An arginine projected from a strand of the bacterial large ribosomal subunit protein bL21, offering a positive charge beside a patch of aliphatic side chains. A helical minibinder of 75 residues was modelled against this surface. All structures and binding effects described here were computed, not measured.

The target sequence: MEAIIKTGGHQYRVKEGDTIKVQKIDQEVGTKVKFDEVLLLKDGEKVIVGNPKVENAYVEGTIKEQGREKKIIVFFYRHKTRNKKKQGHRQPYTLVTIDKIVGEVS

The starting binder: SEAEEFIRRAKEMAKRLSGSFRRAFLKSIDMAEEAMEAIEEAEEEGEDEEALERARERLENALNALDFLLDEAQQ

That arginine, R13, formed salt bridges with D67 and D71 on the binder's third helix, while binder F68 lay against it and against target I4, L40 and K42. The binder's second helix ran along target V47, V49 and N51. Each candidate was made from the best design so far, called the parent sequence, and compared with it.

Replacing E with K at position 72 pushed predicted binding upward. On the third helix, the glutamate had paired with target K42 but sat close to the like charge of target E2. Lysine formed a salt bridge with E2 and still packed against K42, suggesting that the acidic neighbour was the more useful one to satisfy. The replacement was carried forward.

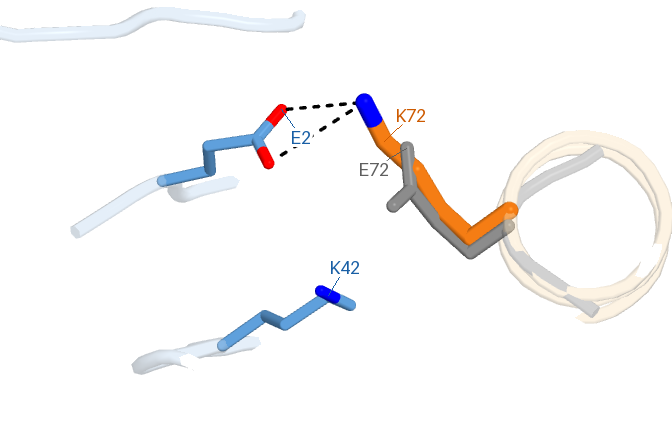
E to K at position 72 beside target E2 and K42, with the old side chain gray, the new one orange and target residues blue. Here and below, any dashes link polar atoms that lie close in one sampled model; the text goes by what most predictions agree on, which may be fewer bonds.

Together, F to M at position 21, M to Y at position 31 and D to E at position 67 were a loss for modelled binding. The tyrosine reached target V49 as well as N51, but binder K27 lost its hydrogen bond to the V49 backbone, and E67 only grazed target R13. Either lost polar contact could have contributed, and the parent sequence stood.

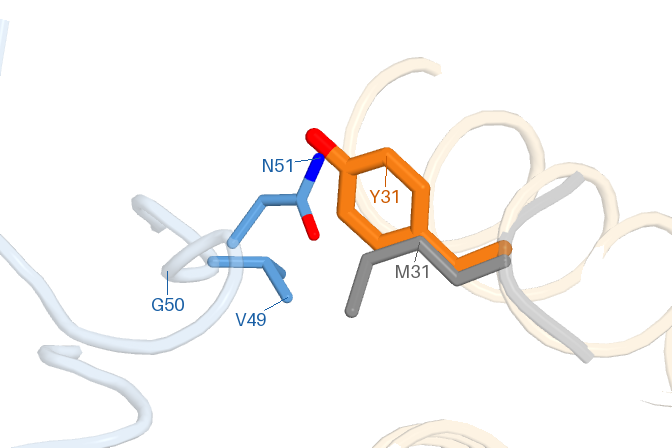
M to Y at position 31, with target V49, G50 and N51.

The change of N to D at position 61 seemed to hurt predicted binding badly. This third-helix residue kept its hydrogen bond to target Q11 and its contact with L39, and added a salt bridge to target K6. These apparently favorable contacts did not explain the result, and the candidate was dropped.

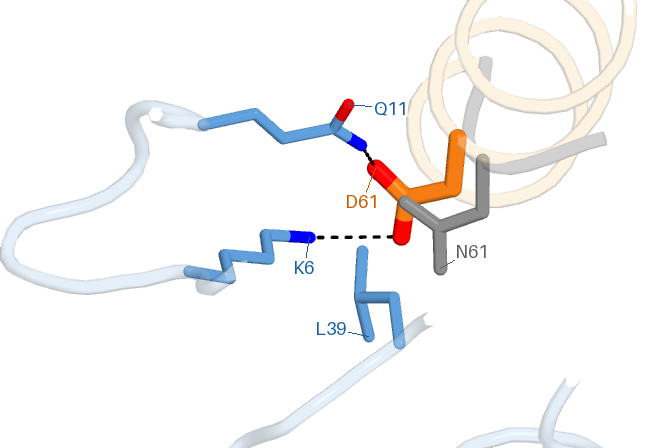
N to D at position 61, with target K6, Q11 and L39.

For F to I at position 21, A to S at position 24 and S to K at position 28, the computed outcome against the parent sequence was a large loss. The original second-helix residues had rested on target V47 or brushed V49, whereas the candidate could not be placed reliably. Added polarity beside those valines may have been costly, though no replacement was isolated.

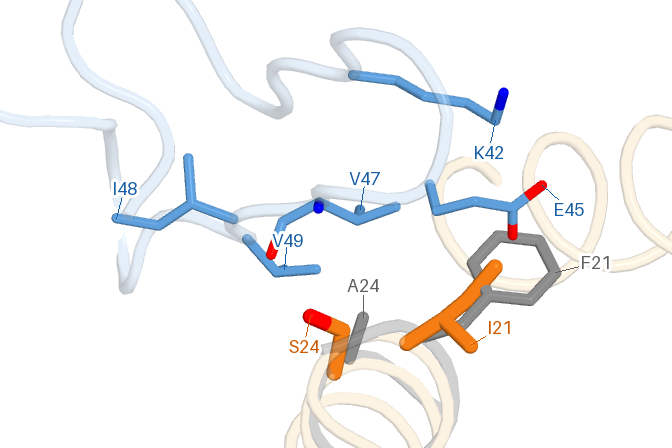
F to I at position 21 and A to S at position 24, overlaid on the earlier pose near target V47 and V49.

For E to R at position 34 with N to D at position 61, the predicted verdict was unfavorable. Binder position 34 made no lasting target contact with either side chain, and D61 again paired with target K6. The contacts offered no clear cause, and neither replacement was kept.

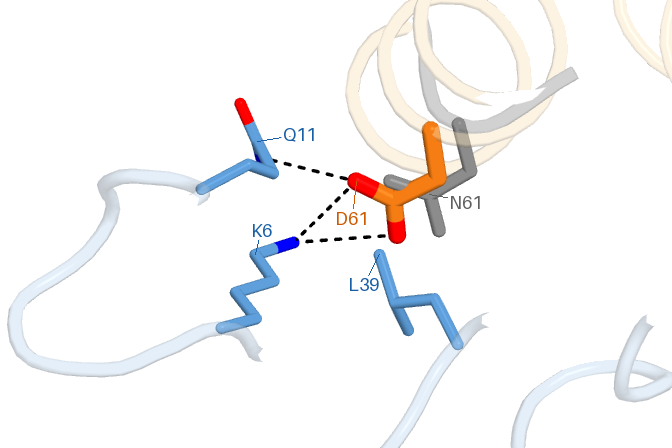
N to D at position 61 among target K6, Q11 and L39.

Replacing K with L at position 27 drove predicted binding sharply downward. The second-helix lysine had packed against target V49 and hydrogen-bonded to its backbone. A leucine side chain cannot donate such a bond, which may be why no dependable binding arrangement emerged.

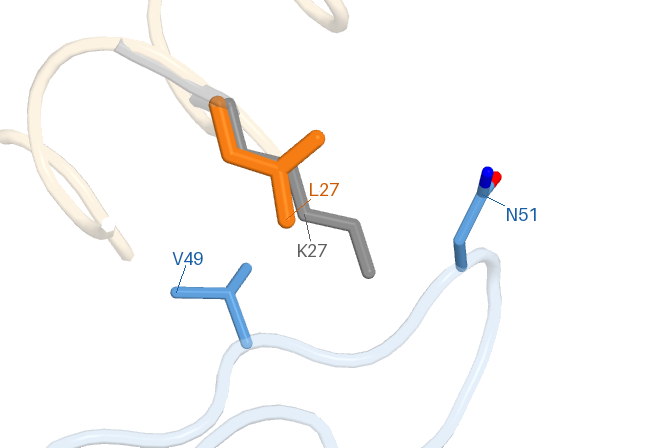
K to L at position 27, with target V49 and N51.

F to M at position 21, combined with D to S at position 30, was a gain for modelled binding, and both entered the parent sequence. Methionine lay on target V47 as phenylalanine had, while binder position 30 had no stable contact before or after. The source of the gain was therefore unclear.

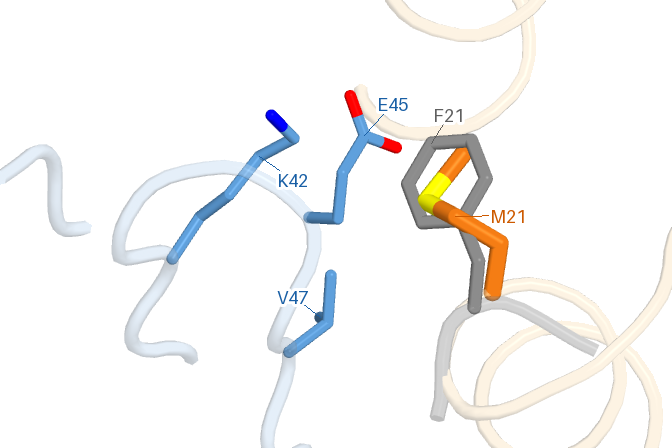
F to M at position 21, with target K42, E45 and V47.

Changing R to E at position 56 and E to D at position 57 appeared to do severe harm in the prediction. Binder R56 had no steady partner on the target, but E57 had formed a salt bridge with target K6. The candidate had no trustworthy placement, and the effects of charge reversal and shortening could not be separated.

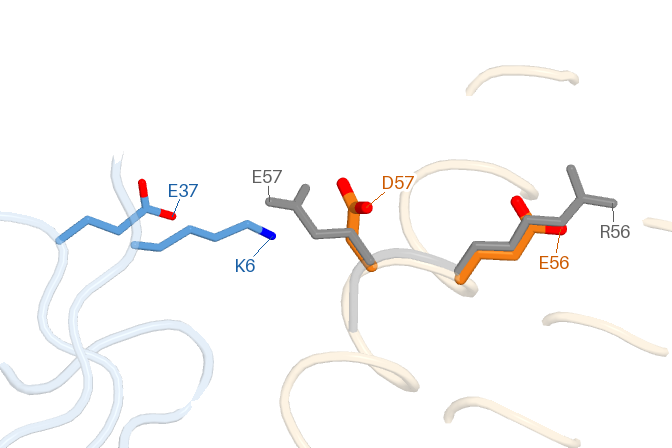
R to E at position 56 and E to D at position 57, with target K6 and E37.

The computed outcome for L to E at position 17 and N to A at position 64, relative to the parent sequence, was a gain, and both were retained. Position 17, in a binder loop, stayed without regular target contact. Alanine gave up a hydrogen bond to target Q11 but still touched it, while binder S20 gained a hydrogen bond to the backbone of target E45 and packing against V47. A small reseating of the binder may have outweighed the lost bond.

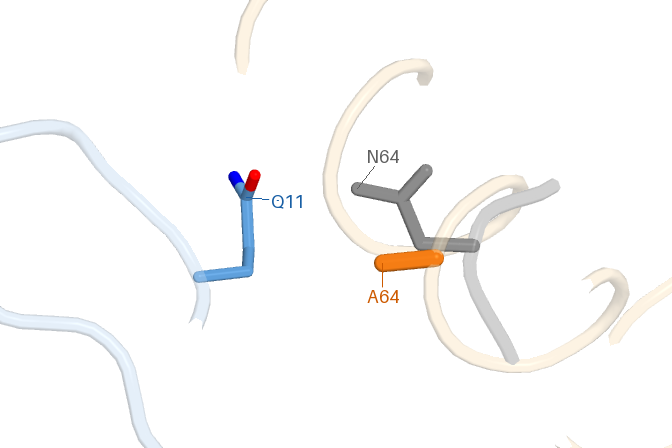
N to A at position 64, with target Q11.

On this new parent sequence, the predicted verdict for N to D at position 61 was neutral, and it was not adopted. The asparagine now hydrogen-bonded to both target K6 and Q11, and aspartate turned the K6 link into a salt bridge. The replacement's earlier cost apparently depended on the surrounding sequence.

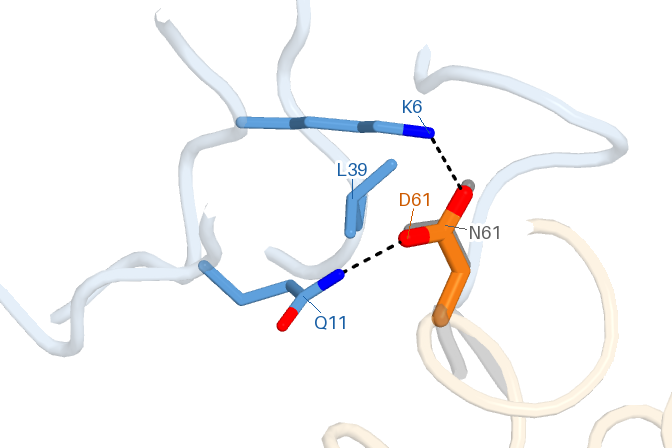
N to D at position 61 beside target K6, Q11 and L39.

Replacing K with L at position 27, F with S at position 68 and K with R at position 72 sent predicted binding far downward, leaving no credible pose. Serine removed the ring that had spanned target E2, I4, R13, L40 and K42. That probably mattered, but the leucine had already been damaging alone.

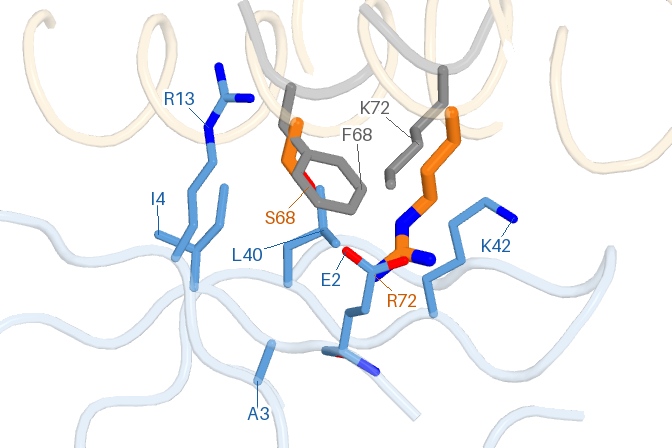
F to S at position 68 and K to R at position 72, overlaid on the earlier pose near target E2, I4, R13, L40 and K42.

E to D at position 57, N to D at position 61 and A to V at position 65 were jointly a gain for computed binding, and all were carried forward. Both aspartates formed salt bridges with target K6. Where alanine had only skimmed target I4 and L40, valine packed against V49. Binder K27 moved its hydrogen bond from the V49 backbone to target N51, and binder M31 lost touch with target G50 and N51. Better hydrophobic filling was a plausible contributor, although valine was not tested alone.

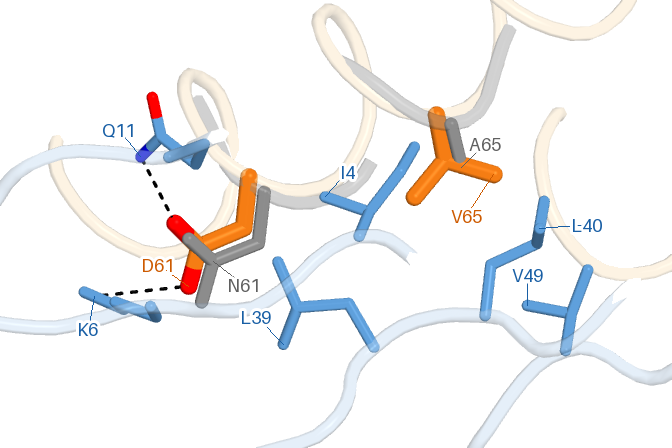
N to D at position 61 and A to V at position 65, with target I4, K6, Q11, L39, L40 and V49.

The changes of S to K at position 20, D to V at position 57 and V to T at position 65 seemed to hurt greatly in the model, which found no reliable complex. They removed the serine that had bonded to the backbone of target E45 and V47, withdrew an acid from target K6 and put a hydroxyl at the V49 contact. Any of these might have been responsible.

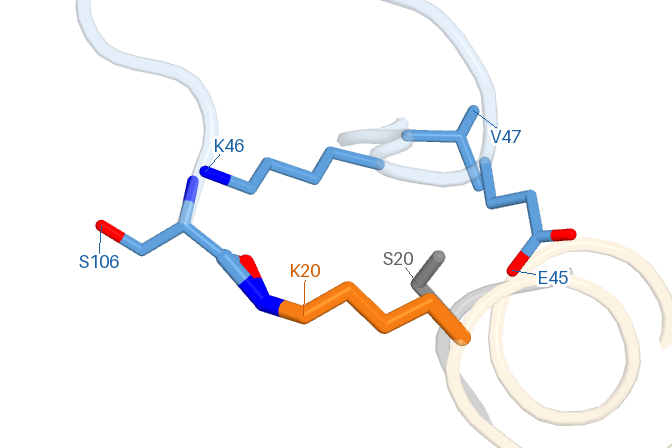
S to K at position 20, with target E45, K46 and V47.

Against the parent sequence, S to A at position 28 with D to N at position 61 was a predicted wash, and neither was kept. Binder position 28 lost only a glancing contact with target V49. Asparagine hydrogen-bonded to target K6 and Q11, suggesting that a neutral polar group could stand in for the charge here.

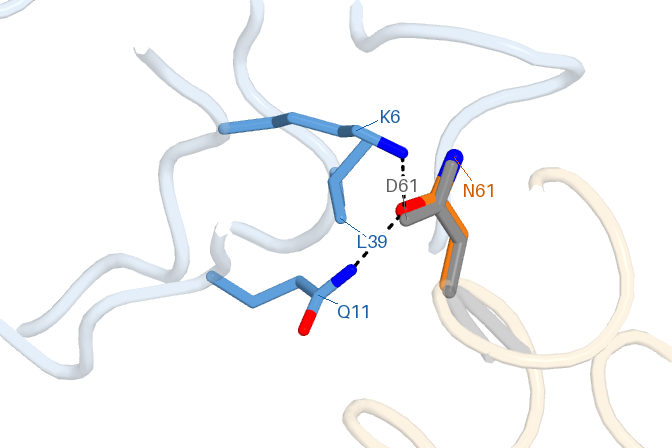
D to N at position 61, with target K6, Q11 and L39.

For V to Y at position 65, the computed verdict was strongly unfavorable. Valine had fitted against target V49, but with tyrosine the binder's position became uncertain. The ring was probably too large for the space between helix and strands.

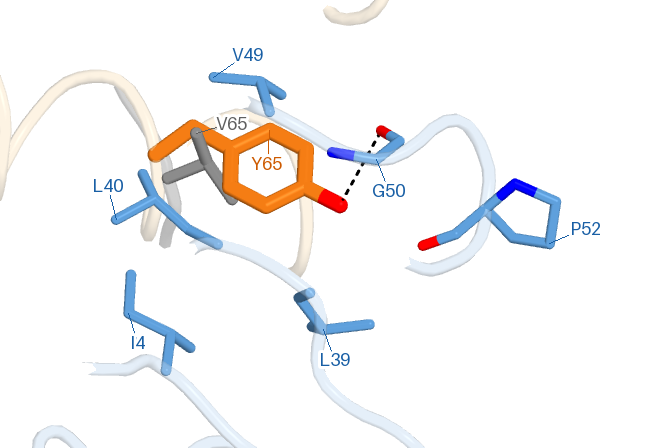
V to Y at position 65, with target I4, L39, L40 and V49.

Replacing E with D at position 60 and K with R at position 72 left predicted binding about where it was, so the parent sequence stayed. The shorter acid scarcely reached target Q11. Arginine preserved the salt bridge to target E2 and the packing on K42, although it approached the like charge of target R13.

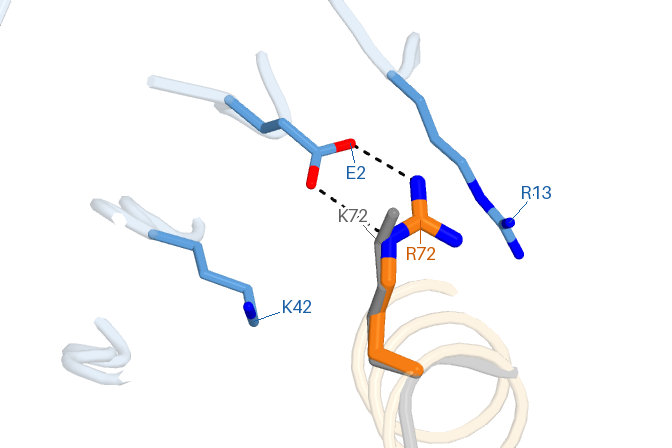
K to R at position 72, with target E2, R13 and K42.

E to I at position 60 was binding-neutral in the prediction and was not retained. Isoleucine lost most of the glutamate's contact with target Q11, implying that neither this contact nor the charge contributed much.

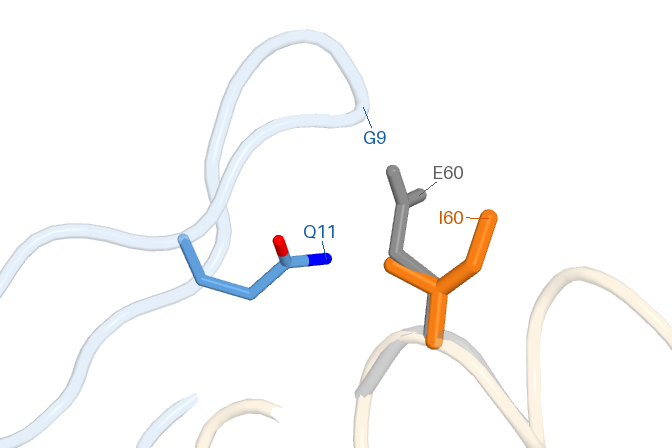
E to I at position 60, with target G9 and Q11.

The change of S to D at position 20 seemed to do little to modelled binding and was set aside. Aspartate kept the hydrogen bond to the backbone of target V47 and touched K46, but lost the bond to E45, while binder K27 lost its bond to target N51. The new packing may have offset these losses.

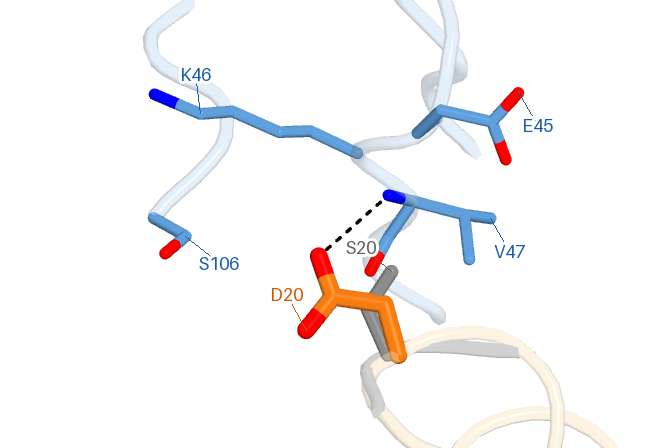
S to D at position 20, with target E45, K46 and V47.

The computed outcome for A to L at position 24, compared with the parent sequence, was a large loss. Leucine reached target V49 as well as V47, and binder K27 and K72 gained contacts, but binder S20 and M21 lost their hold on V47. The extra bulk seemed to lever the start of the second helix off the strand.

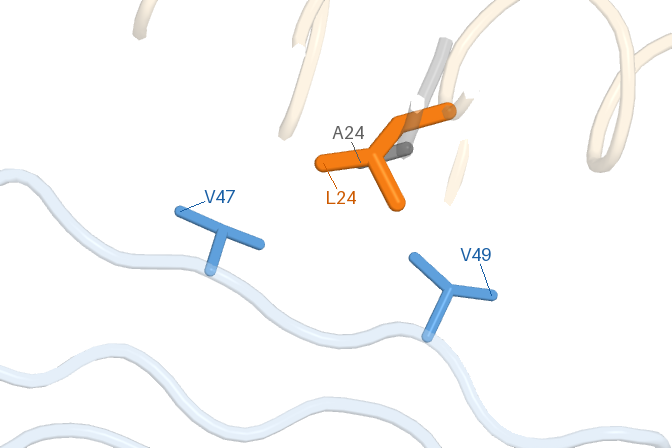
A to L at position 24, with target V47 and V49.

The best design overall was the candidate that introduced D57, D61 and V65, having inherited E17, M21, S30, A64 and K72. It was predicted to bind far better than the starting binder, with a confidently modelled interface.

Its sequence: SEAEEFIRRAKEMAKRESGSMRRAFLKSISMAEEAMEAIEEAEEEGEDEEALERARDRLEDALAVLDFLLDKAQQ

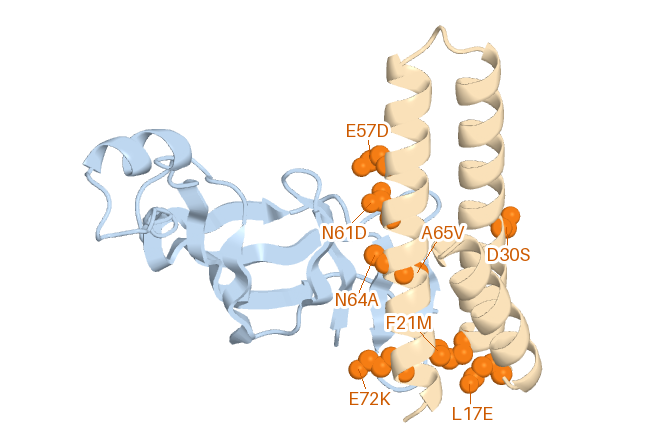
The whole final complex, with the target pale blue, the binder pale orange and side chains that differ from the start as orange spheres.

The predictions favored a close-fitting hydrophobic centre bordered by complementary charges. On the binder's third helix, this meant a modest aliphatic residue at position 65 against target V49, with F68 and L69 covering the patch around target L40. Acids at positions 57, 67 and 71 met target K6 and R13, although their individual worth, like that of F68 and L69, was not isolated. Position 72 favored lysine or arginine facing target E2. Position 61 accepted aspartate or asparagine beside target K6 and Q11 in the later sequences, and position 60 was permissive.

On the second helix, the predictions favored a small hydrogen-bonding residue at position 20, methionine at 21 and alanine at 24 around target V47, with lysine at 27 reaching target V49 and N51. They argued against bulky side chains at binder positions 24 and 65, leucine at 27 and glutamate at 72.